Side-chain replacements in a minibinder against a plasmid stabilization protein

The binder covered a mainly helical surface of mixed nonpolar and charged residues on its target, a plasmid stabilization protein from unclassified Bacteroidota. Every structure and binding outcome described here was computed, and none came from measurement.

Target sequence: MRIILRIKAQKSISDIAEYIENNGFPGTALSFIARIEKFTESLVIFPNKYPICRQQKFTKRSYRCAVFESDYIFVFKAVNNQLIIYNIIHSKRLK

Starting binder, 86 residues: NEEEEEEEEEEGEEGAGALRMAKLILRLLRRYLKETPPSEIDKKLVGTNAKLLARYIKQARRAGEEEEADEAQKGLEAIKRAMAAQ

The binder met this surface with an acidic N-terminal loop and its first two helices. Each mutant was compared with the baseline, the best design up to that point. All replacements were in the binder.

The first mutant was L45Q+N49F+R55Q+E66L. In helix 2, Leu45 had rested on target Gly27, Leu30 and Ser31, Asn49 had hydrogen-bonded to the Leu30 backbone, and Arg55 had paired with target Glu37 and Glu41. Glu66 in helix 3 had no stable partner. Predicted affinity decreased. Phe49 lay against target Leu30 and Ala34, but the hydrogen bond and salt bridges were gone and Gln45 only grazed Ser31, leaving several possible causes.

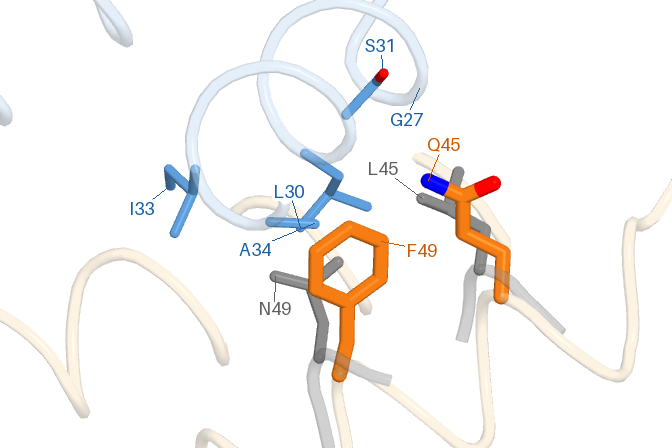
N49F and L45Q, with old side chains in gray, new ones in orange, and target Gly27, Leu30, Ser31, Ile33 and Ala34 in blue. Here and below, any dashes link polar atoms that lie close in one sampled model; the discussion ignores those that don't recur across predictions.

R27W+L28M+R31M+Y32F altered helix 1. Both arginines had formed salt bridges with target Glu21, Arg27 also with Glu18, while Leu28 and Tyr32 had covered the patch around target Leu30. The modelled interface deteriorated sharply. Met28 and Phe32 still covered that patch, but the salt bridges disappeared, suggesting that lost charge pairing contributed.

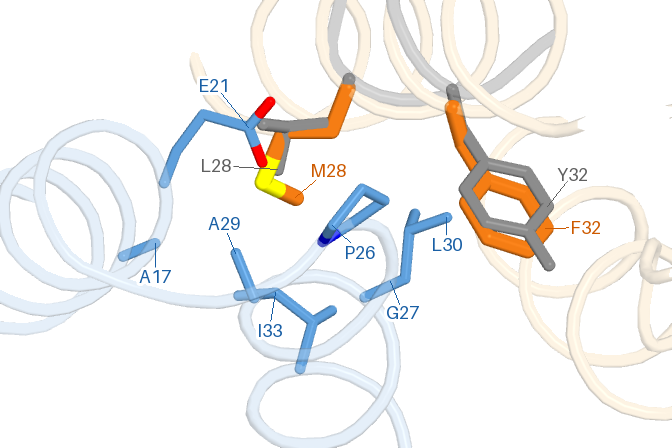
L28M and Y32F beside target Glu21, Pro26, Gly27, Ala29, Leu30 and Ile33.

In E10Q+R20L+L45E+L52T, loop residue Glu10 had brushed target Arg6, and Arg20 in helix 1 had touched target Gln10. Leu45 and Leu52 had lain along the target helix from Gly27 to Glu37. The combination was predicted to be tolerated but was not kept. Gln10 of the binder settled against target Arg6, perhaps offsetting the loss of Gly27 contact by Glu45 and of Ile33 contact by Thr52.

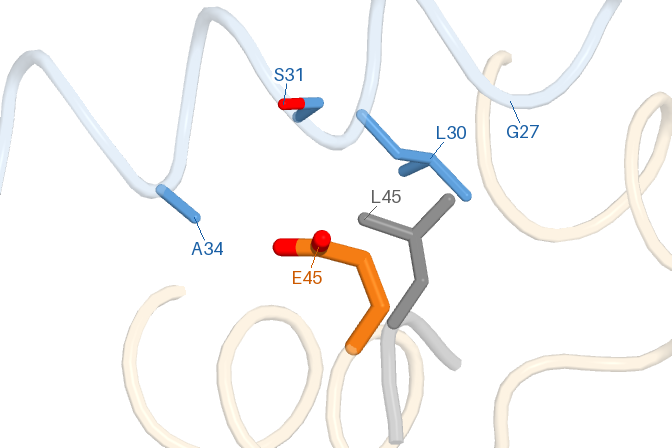
L45E near target Gly27, Leu30, Ser31 and Ala34.

E6Q+E10F+Y32I+N49F replaced the loop glutamates beside target Lys8 and Arg6, the tyrosine over target Pro26, Gly27 and Leu30, and the asparagine bonded to the Leu30 backbone. It was predicted to be severely damaging. No reliable bound arrangement emerged, so contacts could not explain the result.

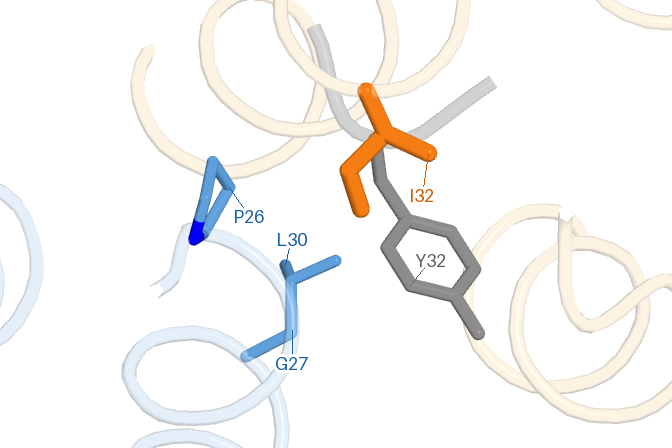
Y32I with target Pro26, Gly27 and Leu30.

E2D shortened a loop residue that had no lasting contact with the target. Predicted affinity was essentially unchanged, and the baseline stood. Asp2 kept the charge and likewise found no partner.

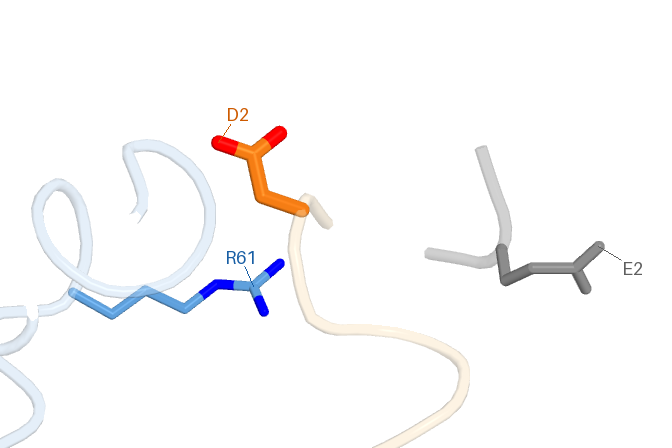
E2D near target Arg61, with the old binder superimposed on the new pose.

E14F put an aromatic ring in helix 1 where Glu14 had paired with target Arg2. The modelled interface held level, and the replacement was not retained. Phe14 leaned on target Ile4 and Arg6, apparently trading a salt bridge for packing of similar value.

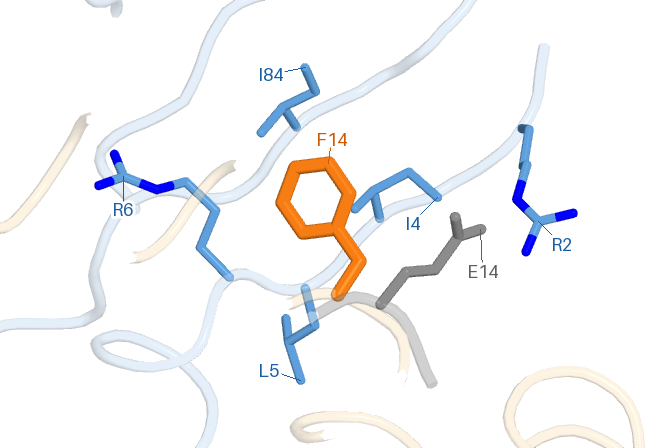
E14F among target Arg2, Ile4, Leu5 and Arg6.

G17T added a side chain in helix 1, where glycine had only skimmed target Gln10. Predicted affinity increased, and this mutant became the baseline. Thr17 sat against Gln10, and binder Met21 gained contact with target Leu5. Threonine probably filled space that glycine had left empty.

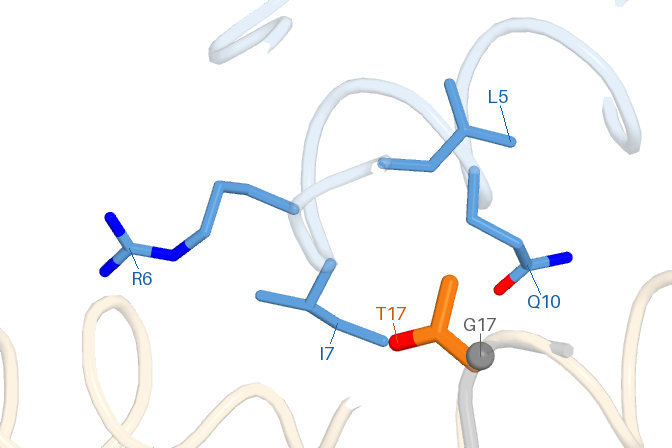
G17T facing target Leu5, Arg6, Ile7 and Gln10.

E2D was then made on the Thr17 baseline, where Glu2 still lacked a partner. It was expected to leave affinity about the same and was set aside. Asp2 again made no persistent contact.

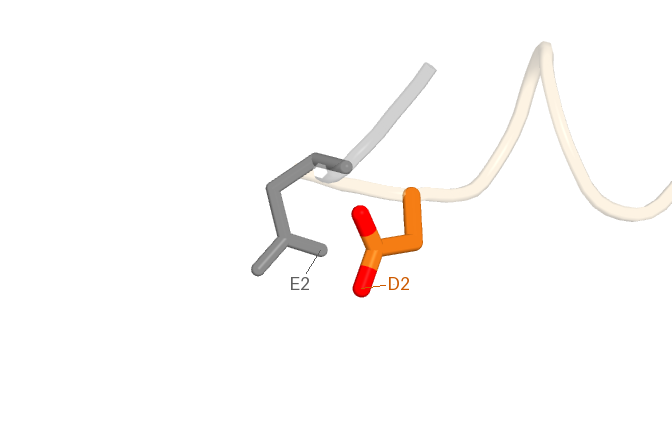
E2D, with no target residue near enough to be drawn.

E14Y+T17S+L19P+T36S changed the partners of target Arg2 and Gln10, along with Leu19 in helix 1 and loop residue Thr36, neither of which engaged the target. The mutant was expected to reduce affinity. Tyr14 met target Ile4 and Ser17 hydrogen-bonded to Gln10, but binder Met21 left target Leu5. Proline, which lacks a backbone amide hydrogen, may have disturbed helix 1, although its effect was not isolated.

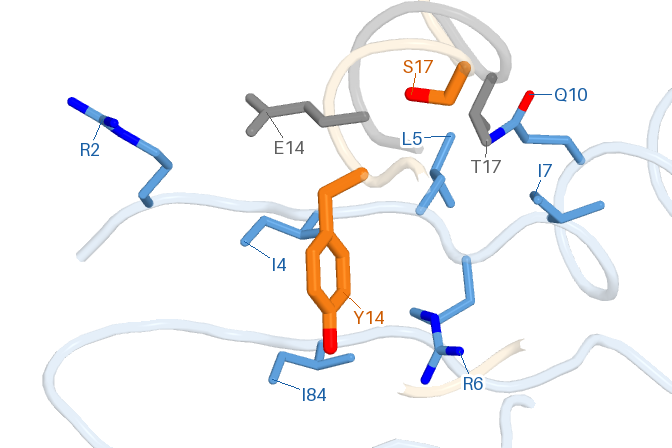
T17S and E14Y with target Arg2, Ile4, Leu5 and Gln10.

K51R exchanged basic residues at a helix 2 site without stable target contact. Predicted affinity hardly moved, and Lys51 stayed. The arginine also failed to engage the target.

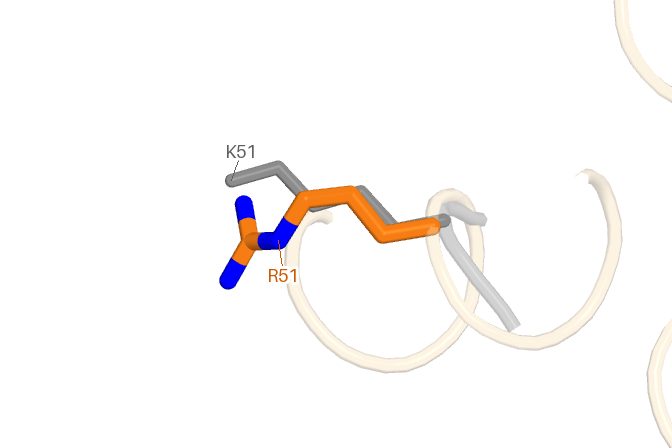
K51R, with no target residue within drawing range.

In E9W+M21W+I25V+L28I, loop residue Glu9 had grazed target Arg6 and Ile7. In helix 1, Met21 had touched target Leu5, Gln10 and Ile13, Ile25 had met Ile33, and Leu28 had covered Glu21, Ala29 and Leu30. A large decrease in predicted affinity followed. Trp9 found no partner, Trp21 reached target Ile33, Val25 nearly lost it, and binder Leu24 parted from target Ala17 and Ile33. The reshaped nonpolar face probably fitted less well, though no single replacement could be blamed.

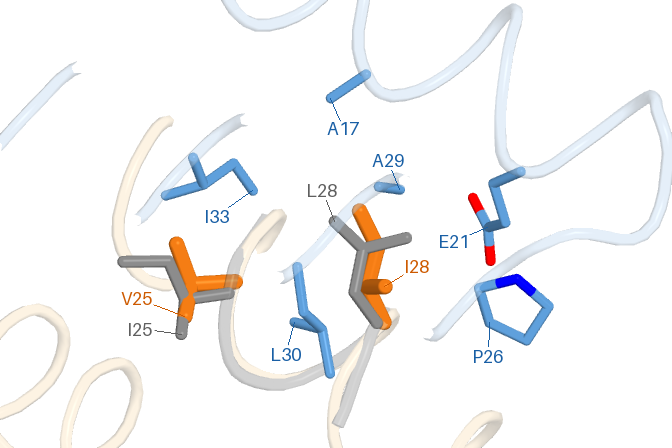
L28I and I25V opposite target Ala17, Glu21, Pro26, Ala29, Leu30 and Ile33.

R55Q, now alone, removed the charge that paired with target Glu37 and Glu41. It was predicted to be tolerated, without displacing the baseline. Gln55 made no lasting contact, while binder Glu13 gained a salt bridge to target Lys11. The Arg55 salt bridges thus seemed dispensable, and an unlikely sole cause of the first mutant's decline.

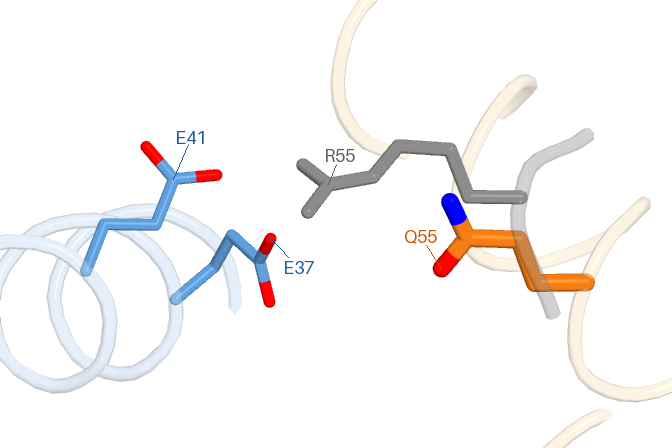
R55Q beside target Glu37 and Glu41.

L28F enlarged the side chain lying on target Glu21, Ala29 and Leu30. The modelled interface neither improved nor deteriorated, so leucine remained. Phe28 additionally reached target Ala17 and Ile33, but binder Leu24 lost those same residues, suggesting that packing was merely redistributed.

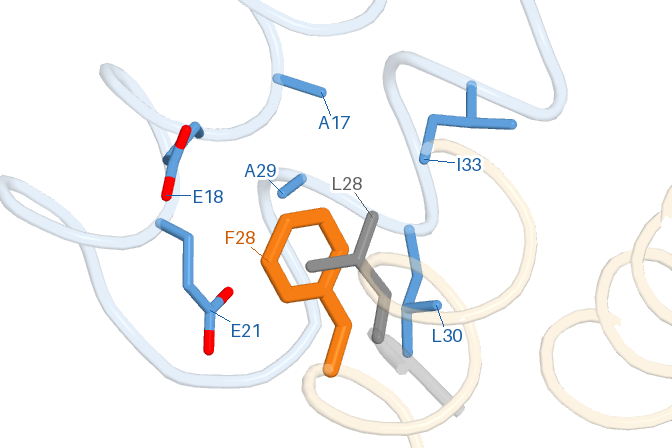
L28F among target Ala17, Glu18, Glu21, Ala29, Leu30 and Ile33.

L45Q by itself replaced the leucine over target Gly27, Leu30 and Ser31. It was predicted to be damaging. Gln45 still touched Leu30 and Ser31 and hydrogen-bonded to the Gly27 backbone, which may not have repaid the cost of partly burying an amide. Glutamate had been tolerated here alongside other replacements, however, so the preference for leucine may depend on context.

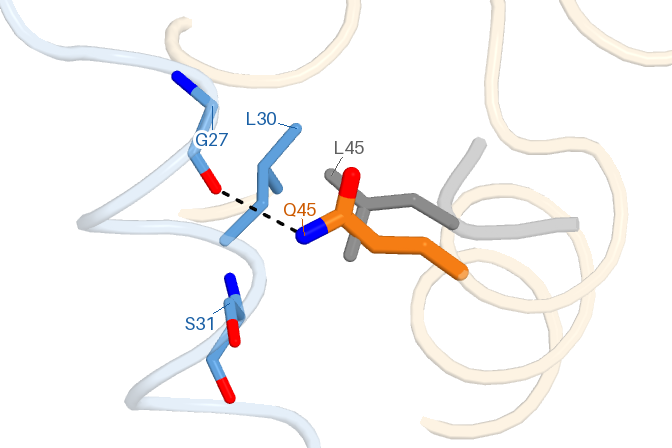
L45Q against target Gly27, Leu30 and Ser31.

Y56N placed a small polar residue in helix 2, where tyrosine had leaned on target Leu5. The modelled interface improved, and Asn56 joined Thr17 in the baseline. Asn56 only brushed target Gln10, but the binder shifted, its Glu13 and Arg20 forming salt bridges with target Lys11 and Asp15 as Glu14 released Arg2. Removing the ring may have allowed helix 1 to seat more favorably.

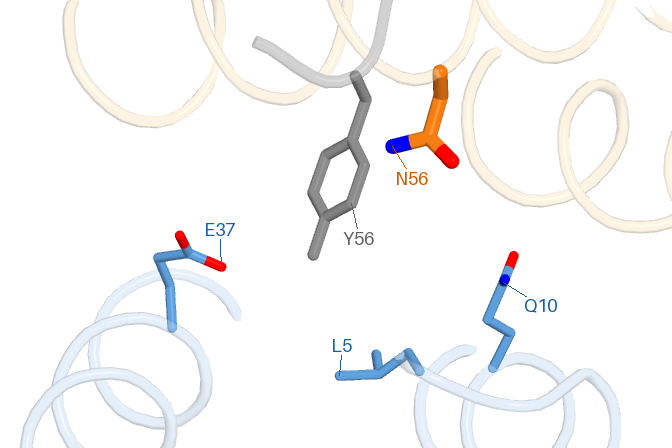
Y56N with target Leu5, Gln10 and Glu37.

E2D+E5D+E7S+E14I changed three loop glutamates and one in helix 1. Glu2 and Glu5 had lacked stable partners, Glu7 had skimmed target Arg6, and Glu14 had rested on target Ile7. The combination was predicted to be advantageous and was kept. Asp5 and Ser7 made backbone hydrogen bonds with target Arg6, Ile14 stayed on Ile7, and binder Glu4 gained target Phe58, Tyr86 and Asn87. Better docking of the loop was a plausible cause. E2D alone had been neutral on earlier baselines, and the other contributions were not separated.

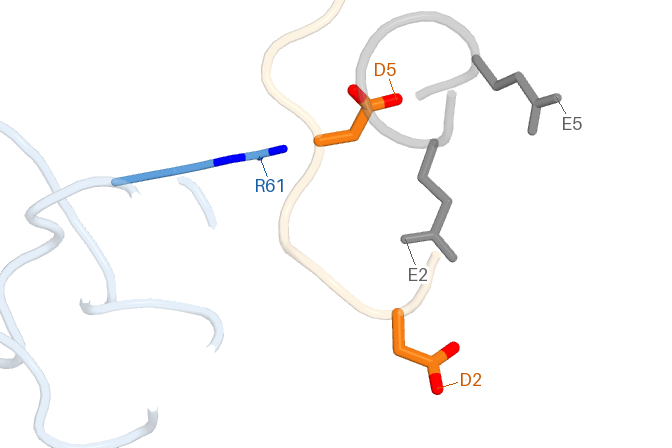
E5D and E2D near target Arg61, with the old binder overlaid on the new pose.

This mutant, carrying E2D+E5D+E7S+E14I+G17T+Y56N, was the best design overall, with a confidently modelled interface that was greatly improved over the start.

Final sequence: NDEEDESEEEEGEIGATALRMAKLILRLLRRYLKETPPSEIDKKLVGTNAKLLARNIKQARRAGEEEEADEAQKGLEAIKRAMAAQ

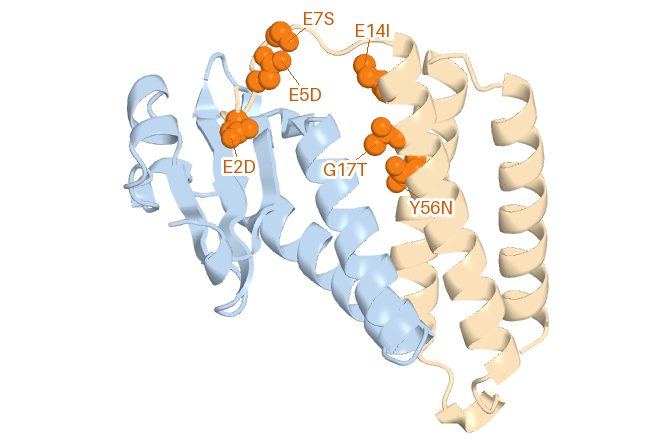
The final complex, with the target in pale blue, the binder in pale orange and side chains that differ from the start as orange spheres.

The predictions favored a binder that covered target Leu30 and its neighbors with nonpolar or aromatic side chains (Leu28, Leu29, Tyr32 and Leu45), with Asn49 bonding to the target backbone and Met21 and Leu24 extending the packing toward target Ser14. Binder arginines 20, 27 and 31 matched the acidic row of target Asp15, Glu18 and Glu21, although they were never replaced singly. Predicted gains came with threonine at 17, the small polar asparagine at 56, and a combination of Ile14 with an acidic, polar loop that followed target Arg6 and reached Tyr86 and Asn87.

The predictions disfavored glutamine at 45 and combinations that removed arginines 27 and 31, put phenylalanine at 49, reshaped positions 21, 25 and 28 together, or placed proline in helix 1. Phenylalanine at 14 or 28 and the charge at 55 made little computed difference.